This site poses a problem of mixed chemistry. The target is the lumazine-binding protein from Holophagaceae, and the question is how a 79-residue minibinder can satisfy a surface that changes character every few residues. One target helix offers acidic Glu44 beside the broad aromatic face of Trp48. A target loop carries Glu89 right next to basic Arg90 and Arg91. Between them runs a strand, Ala93 to Val97, whose backbone can pair with a strand from a partner. Nothing here has been tested at the bench: the structures are computed, and so is every verdict on binding.

Target sequence: MPRGESKYVGTIRGNLALSPGAGLALGPEDACRAIKRTVSAFTEAWYWGDEAALRATLHPDHLNRLLTLGDDKRPLGVQAALGAGIAPERRTASIRVLDLRPASASAVAELHGWVVHLHLAKASGAWRVVNALWETRPVQGA

The starting binder lays its third strand along that target strand and rests its first helix near the target's Glu89. Its Lys34 reaches target Glu44, and its Lys47 reaches target Glu89.

Starting binder sequence: GYPATLTITDDPNSRGYVEIEVSKEGSNEEHPVKLPKKEVNRELILKALKIMLEDAVEDGFISEEEKKELYEEAEEELQ

A model of the two together, with the target as the first chain:
Amino acid sequence: MPRGESKYVGTIRGNLALSPGAGLALGPEDACRAIKRTVSAFTEAWYWGDEAALRATLHPDHLNRLLTLGDDKRPLGVQAALGAGIAPERRTASIRVLDLRPASASAVAELHGWVVHLHLAKASGAWRVVNALWETRPVQGA
Amino acid sequence: GYPATLTITDDPNSRGYVEIEVSKEGSNEEHPVKLPKKEVNRELILKALKIMLEDAVEDGFISEEEKKELYEEAEEELQ
Repeated sequence: MPRGESKYVGTIRGNLALSPGAGLALGPEDACRAIKRTVSAFTEAWYWGDEAALRATLHPDHLNRLLTLGDDKRPLGVQAALGAGIAPERRTASIRVLDLRPASASAVAELHGWVVHLHLAKASGAWRVVNALWETRPVQGA
Repeated sequence: GYPATLTITDDPNSRGYVEIEVSKEGSNEEHPVKLPKKEVNRELILKALKIMLEDAVEDGFISEEEKKELYEEAEEELQ
């Protein structure tokens, strides 16, 4: 019988197994990967309520605006609750880089209950979030 | 399209996470989920994986057949 060949790079043995991470090379060969890494860190920090980690993904000139998590009615507040109330198995992200230029990019992250539209800039060798637009989305049974 | 790769990684530099990811070489898209290492077990990994793979199918990133194959392989490898 033929085998359906799945690509599985790592295994869990006993407790957990390590697999070699993709190179974390920052450089000319993979700006798209670097942006995906920044967006992934952004979504992780949001899910885990880790403000220090969240700040590390943000452009320093925009921190005050970016830490106001979204009410499109131009709200005054910082949302007190981040994604930390969501069950761990549902803390998924679908990340796409939409445009990529030498020093700017756009991306979208689909999260549990939210879509986040992101603009990023390359500053001091690192990609940082400059703009985040938060949009609620229905949670589906999927 | 390029074949999808499922990785499950215990990152020693991480703040105690196990990362599950479906990716494709050269793609502008990826589907990660990170689980707290202190809470992770086979059941949690498989629950998160199922949700992530379903999202990936919905996005057109993988096929239903790829989802089935990746899930079954993970089930077997995690025994």

This starting binder is the first incumbent. Each mutant is compared with whichever incumbent stands at the time.

Up, down, or flat: binding after serine 14 to arginine, in a binder loop? Result: Down, the model predicts. Ser14 has no steady contact with the target, while Arg14 forms salt bridges with target Glu44 and Asp50. Yet binder Tyr17 loses its packing on Glu44, and binder Lys47 loses its salt bridge with target Glu89. Perhaps the new charge pairs cost more than they bring. The incumbent stays.

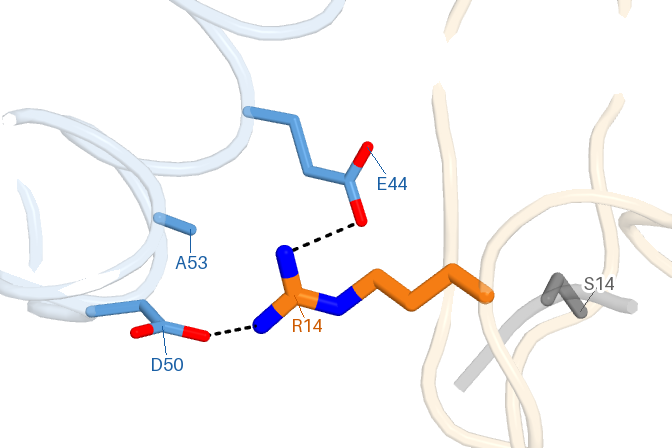
Serine 14 to arginine, with the old side chain in gray, the new one in orange, and target Glu44, Asp50 and Ala53 in blue. Dashes in these pictures mark polar contacts in a single prediction; the text goes by what most predictions agree on, which may be fewer bonds.

Does alanine 4 to lysine, near the start of the binder, undermine what the incumbent already does well against the target? Result: Yes, it is predicted to undermine it. Neither the alanine nor the lysine makes a steady contact with the target, though the modelled pose shifts. The contacts therefore don't account for the loss, and the replacement is dropped.

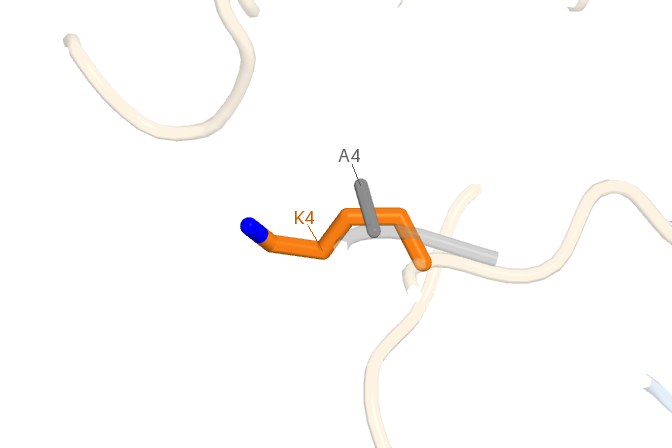
Alanine 4 to lysine, with no target residue close enough to be drawn.

How would you characterise the impact of three replacements together, leucine 35 to isoleucine, valine 40 to threonine and glutamate 69 to tyrosine, on the bound state? Result: The bound state is strongly destabilised, by prediction. In the incumbent, Leu35 packs against target Pro88 from the binder's third strand, while Val40 and Glu69 have no steady target contact. The mutant's placement is too uncertain to read new contacts from, so the blame can't be divided among the three. The incumbent is unchanged.

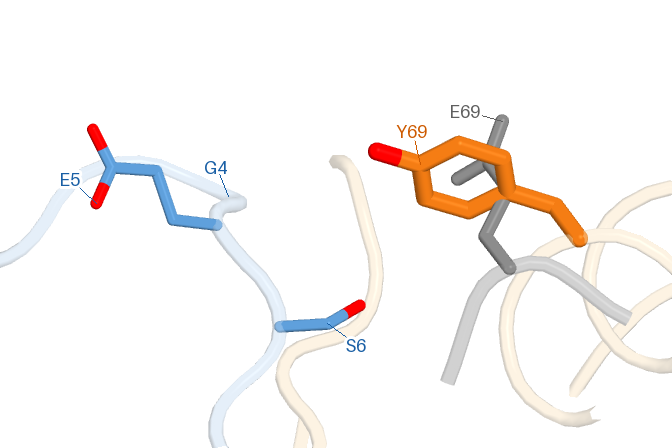
Glutamate 69 to tyrosine, shown with target Gly4, Glu5 and Ser6.

What is the net effect on binding when the incumbent takes glutamate 39 to aspartate, leucine 44 to phenylalanine and alanine 48 to glutamate? Result: A large net loss in predicted binding. Glu39 only grazes target Pro88, but Leu44 and Ala48, both on the binder's first helix, pack against target Glu89. No reliable pose emerges for the mutant. Glutamate is much larger than alanine, so crowding at position 48 may contribute, though the three replacements can't be separated. None is kept.

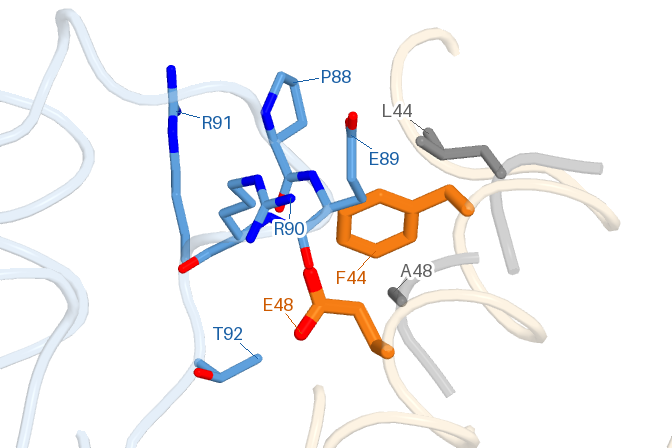
Alanine 48 to glutamate and leucine 44 to phenylalanine, laid onto the earlier pose beside target Pro88, Glu89, Arg90, Arg91 and Thr92.

Up, down, or flat: binding after proline 32 to isoleucine, in the middle of the binder's third strand? Result: Up, according to the prediction. Both residues keep a backbone-to-backbone hydrogen bond with target Ala93. Proline also packs on target Ala93 and Ile95, and that packing is no longer seen with isoleucine in the shifted pose. The contacts alone would not have suggested a gain, so its cause remains open. Ile32 is carried forward in a new incumbent.

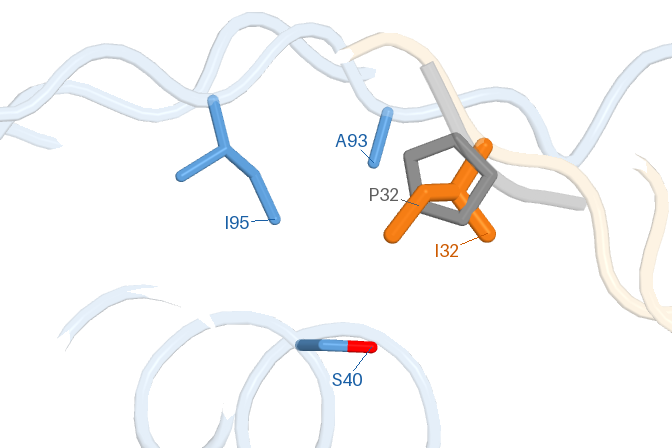
Proline 32 to isoleucine, shown with target Ser40, Ala93 and Ile95.

Does lysine 34 to arginine undermine what the incumbent already does well against the target? Result: No, it is predicted to build on it. Both side chains hydrogen-bond to target Ser40 and pack on target Glu44. The lysine's salt bridge with Glu44 is not seen for arginine, but the positive charge remains beside that acid. Elsewhere, binder Pro36 now packs on target Pro88. Arginine's larger side chain may help it hold both neighbours. Arg34 joins Ile32 in the new incumbent.

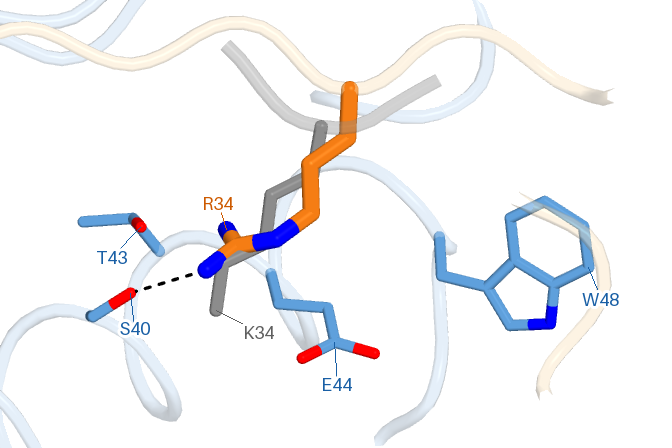
Lysine 34 to arginine, shown with target Ser40, Thr43, Glu44 and Trp48.

How would you characterise the impact of aspartate 10 to serine, arginine 34 to glutamine and leucine 70 to isoleucine on the bound state? Result: The bound state is destabilised, the model predicts. Gln34 still packs on target Glu44 but loses the hydrogen bond to target Ser40, along with the positive charge. Position 10 makes only glancing contact with the target before and after, and position 70 makes none that is steady. Ile32 even gains packing on Ser40 and Ala93. The missing charge near Glu44 is a plausible reason, but the replacements came together. Arg34 stays in the incumbent.

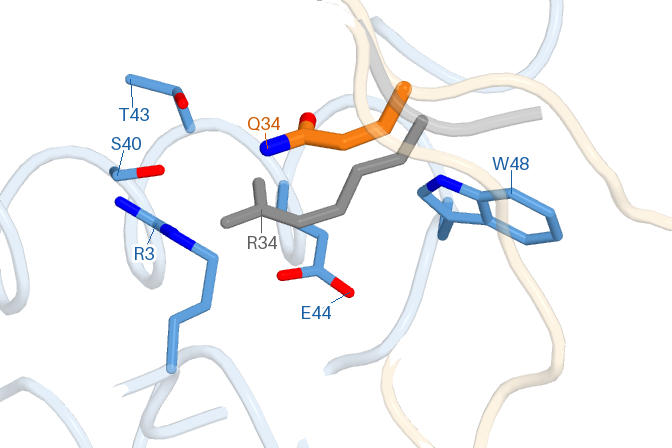
Arginine 34 to glutamine, shown with target Arg3, Ser40, Thr43, Glu44 and Trp48.

What is the net effect on binding when the incumbent is altered to give the asparagine 13 to aspartate mutant? Result: No net effect is predicted. This loop residue has no steady target contact in either form, which fits the flat outcome. The pose shifts, and binder Arg34 gains a hydrogen bond to the backbone of target Ser40, without a visible payoff. The incumbent keeps Asn13.

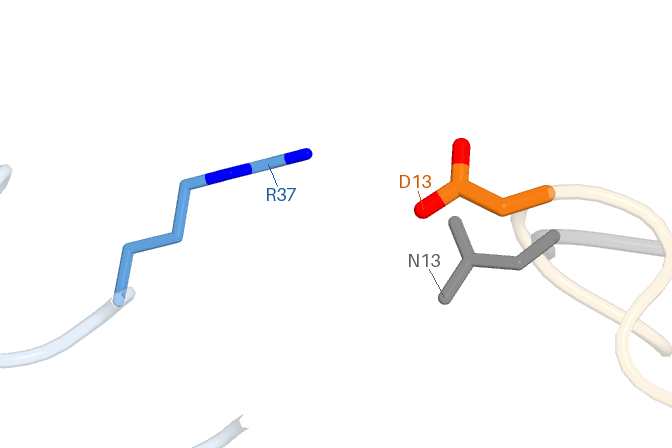
Asparagine 13 to aspartate, shown with target Arg37.

Up, down, or flat: binding after tyrosine 17 to glutamate, glutamate 30 to valine and aspartate 55 to glutamate, all at once? Result: Up, as modelled. Tyr17 packs on target Glu44 and Trp48; Glu17 instead sits near Glu44 with the same negative charge, which looks unhelpful. Val30 keeps the packing on target Lys36 and the backbone pairing with target Ile95, and adds packing on Ile95. Glu55 keeps the hydrogen bond to target Thr92 and now packs on it too. Away from these positions, binder Asn13 gains a hydrogen bond to Glu44, Pro3 packs on target Asn15, and Thr5 on target Arg13. A greasy valine beside Ile95 makes chemical sense, but the gain belongs to the trio. All three enter the new incumbent.

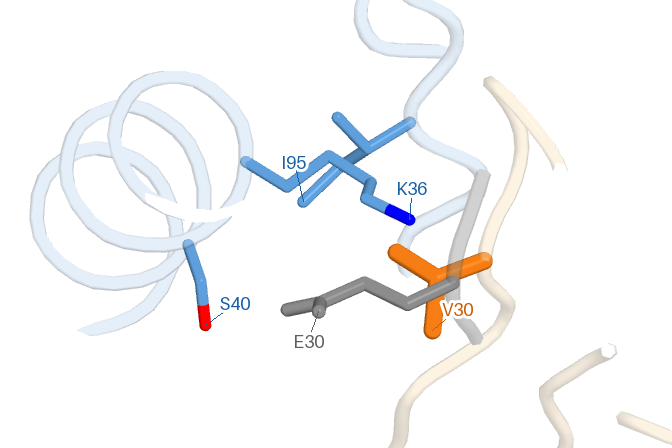
Glutamate 30 to valine, shown with target Lys36, Ser40 and Ile95.

Do asparagine 28 to aspartate, valine 33 to lysine and leucine 35 to arginine undermine what the incumbent already does well against the target? Result: Yes, badly, by prediction. Asn28 pairs backbone to backbone with target Val97, and its side chain also hydrogen-bonds to that residue's backbone. Val33 packs on target Arg91 and Thr92, and Leu35 on target Pro88. The mutant has no dependable pose. Lysine 33 would bring a positive charge towards Arg91, one possible source of trouble among three. The incumbent stands.

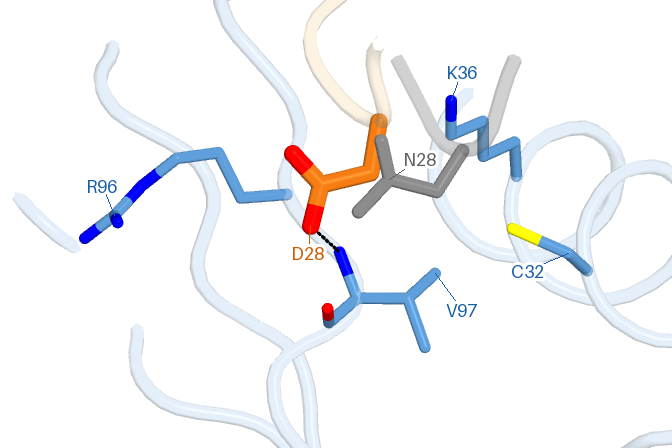
Asparagine 28 to aspartate, shown with target Cys32, Lys36, Arg96 and Val97.

How would you characterise the impact of proline 36 to lysine, glutamate 66 to valine and glutamate 73 to isoleucine on the bound state? Result: The bound state is destabilised, according to the model. Position 36 trades packing on target Pro88 for packing on target Trp48. Val66 gains only a slight touch on target Glu5 and Ser6. Glu73, on the binder's second helix, packs on target Ile12 and Gly14 and hydrogen-bonds to the backbone of Gly14; Ile73 packs on target Tyr8 instead. Binder Asn13 also lets go of Glu44. Isoleucine's nonpolar side chain cannot replace the lost hydrogen bond, which may matter, but no single replacement is isolated. All three are set aside.

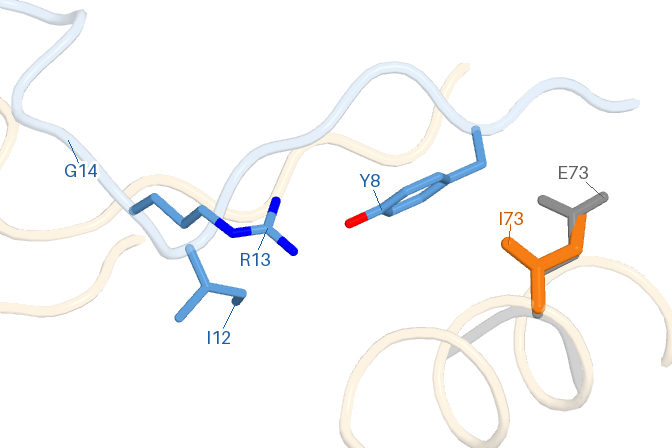
Glutamate 73 to isoleucine, shown with target Tyr8, Ile12, Arg13 and Gly14.

What is the net effect on binding when the incumbent is altered to give the glutamate 69 to threonine mutant? Result: No net effect, the model expects. Position 69 has no steady target contact with either residue. The shifted pose does lose contacts near the start of the binder: Pro3 with target Asn15, Thr5 with target Arg13, and the backbone pairing of Leu6 with target Ile12. Those contacts may therefore count for little. Glu69 remains.

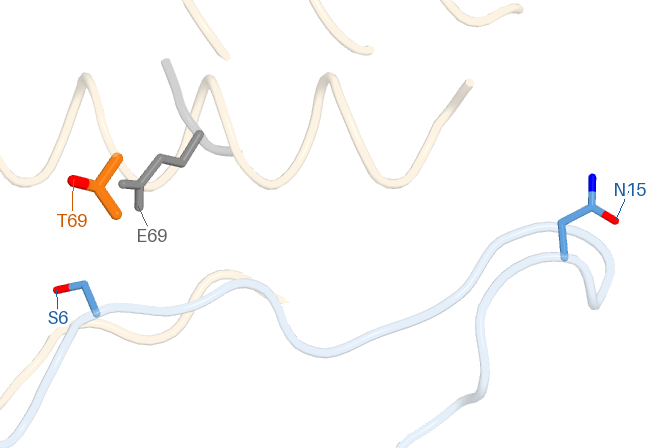
Glutamate 69 to threonine, shown with target Ser6 and Asn15.

Up, down, or flat: binding after glutamate 29 to valine, leucine 44 to alanine and alanine 48 to arginine? Result: Down, and by a wide margin in the prediction. Glu29 packs on target Arg96, an oppositely charged partner that valine cannot match. Leu44 and Ala48 both pack on target Glu89. With no trustworthy pose for the mutant, the shares of lost charge at 29, lost bulk at 44 and added bulk at 48 stay unknown. The incumbent is untouched.

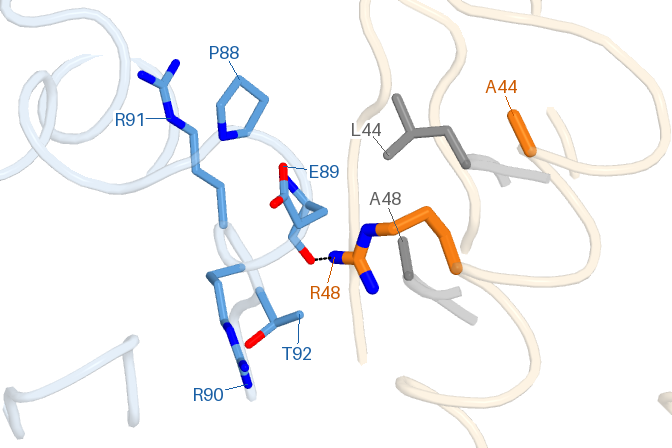
Alanine 48 to arginine and leucine 44 to alanine, shown with target Pro88, Glu89, Arg90, Arg91 and Thr92.

Does glutamate 39 to leucine undermine what the incumbent already does well against the target? Result: No, it is predicted to keep pace. Glu39 barely meets target Pro88, whereas Leu39 packs on it, nonpolar against nonpolar. Meanwhile the same contacts of binder Pro3, Thr5 and Leu6 disappear, so a small local gain may be cancelled. Glu39 is retained.

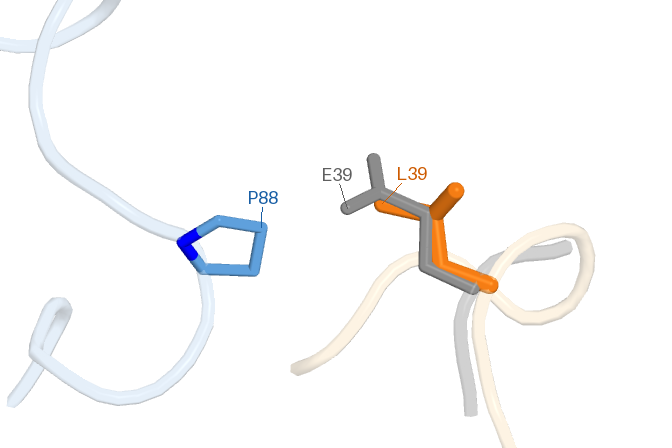
Glutamate 39 to leucine, shown with target Pro88.

How would you characterise the impact of valine 40 to threonine, alanine 48 to lysine and glutamate 66 to alanine on the bound state? Result: The bound state is strongly destabilised, by prediction. Only Ala48 has a steady target contact beforehand, its packing on Glu89. Lysine's positive charge might look welcome beside that acid, but its side chain is far longer than alanine's and may not fit. No reliable pose is available to check this, and the other two replacements may share the blame. The incumbent keeps all three original residues.

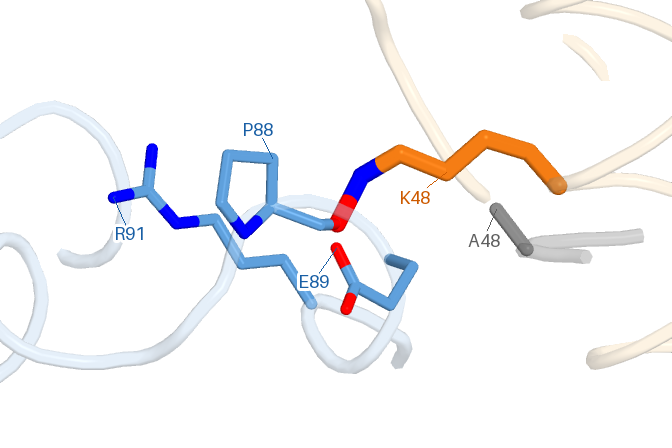
Alanine 48 to lysine, shown with target Pro88, Glu89 and Arg91.

What is the net effect on binding when the incumbent is altered to give the glutamate 55 to leucine mutant? Result: No net effect, as predicted. Glu55 hydrogen-bonds to target Thr92 and packs on it; Leu55 keeps only the packing. Binder Asp59 loses its hydrogen bond to target Ser94, while binder His31 gains one to the same residue. That exchange may help to level the score. Glu55 stays.

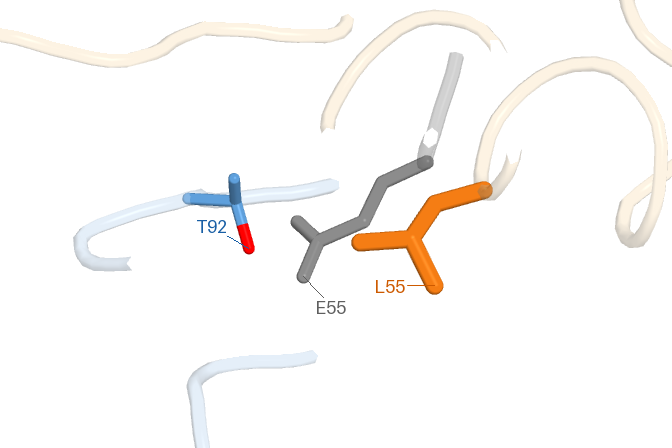
Glutamate 55 to leucine, shown with target Thr92.

Up, down, or flat: binding after methionine 52 to leucine, on the binder's first helix? Result: Flat, in the model's estimate. Both side chains pack on target Thr92, and both are nonpolar and similar in size, so the tie is unsurprising. Only the packing of binder Pro3 on target Asn15 is lost. The incumbent keeps Met52.

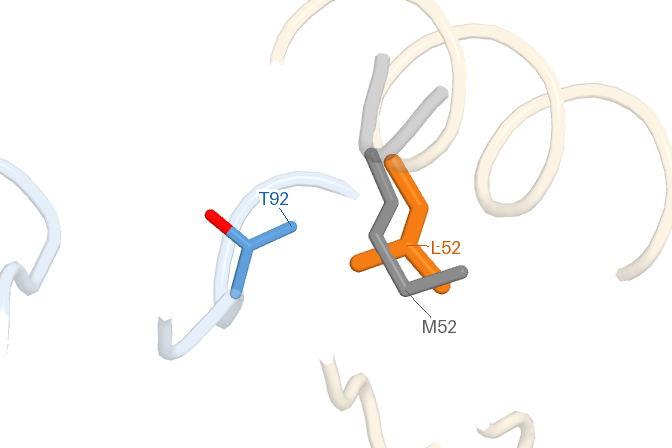
Methionine 52 to leucine, shown with target Thr92.

Does arginine 34 to leucine undermine what the incumbent already does well against the target? Result: Yes, the model predicts that it does. Leu34 still packs on target Glu44 and gains a backbone pairing with target Arg91, but the hydrogen bond to target Ser40 is gone. Binder Asn13 also loses its contacts with Glu44. Ile32 gains packing on Ser40 and Ala93, which evidently doesn't compensate. A nonpolar side chain cannot offer Glu44 a positive charge, the likeliest reason here. Arg34 stays.

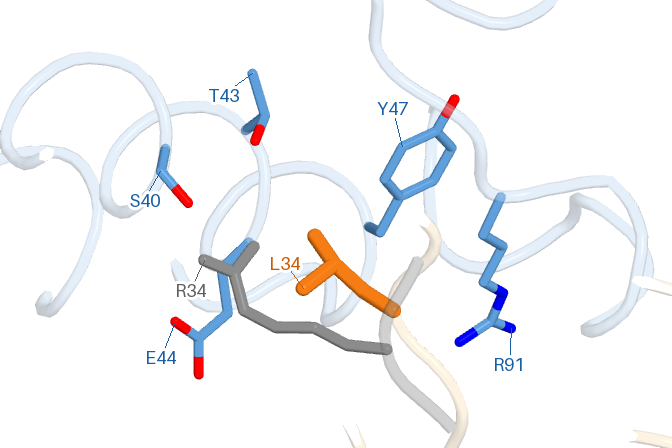
Arginine 34 to leucine, shown with target Ser40, Thr43, Glu44, Tyr47 and Arg91.

The overall best design is therefore the incumbent that has stood since tyrosine 17 to glutamate, glutamate 30 to valine and aspartate 55 to glutamate came in together, on top of Ile32 and Arg34. Its predicted binding is far better than the starting binder's.

Final binder sequence: GYPATLTITDDPNSRGEVEIEVSKEGSNEVHIVRLPKKEVNRELILKALKIMLEEAVEDGFISEEEKKELYEEAEEELQ

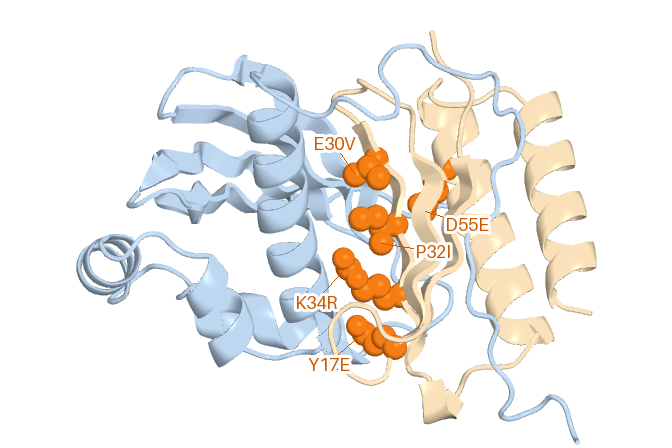
The whole final complex, with the target in pale blue, the binder in pale orange, and the side chains that differ from the start as orange spheres.

So what does this target want from a binder? Above all, the predictions favor a strand laid along target residues Ala93 to Val97, with binder residues 28, 30 and 32 pairing through their backbones. Isoleucine at 32 beats proline on its own evidence. Valine at 30 suits the neighbourhood of Ile95, though its benefit is never separated from its two companions.

Position 34 gives the clearest side-chain lesson. Facing Glu44 and Ser40, it favors a long, positively charged residue: arginine is predicted to beat lysine, and leucine does worse. Glutamine also falls short, but in mixed company. Positive charge is not welcome everywhere near that acid, however, since arginine at 14 costs binding.

Around Pro88, Glu89 and Arg91, the safest reading is to keep nonpolar Val33, Leu35 and Leu44, and a small residue at 48. Every mutant that alters one of these fares far worse, and glutamate, arginine and lysine all fail at 48, which points to size rather than charge. Still, each was tried only alongside other replacements, so this remains a suspicion. The same caution covers keeping Asn28 by Val97, Glu29 by Arg96 and Glu73 by Gly14.

Other positions are forgiving. Residues 13, 39, 52, 55 and 69 each accept the single replacement tried with no predicted change, so they offer room for other needs. A lack of contact is no guarantee of safety, though: lysine at 4 touches nothing on the target and is still predicted to hurt.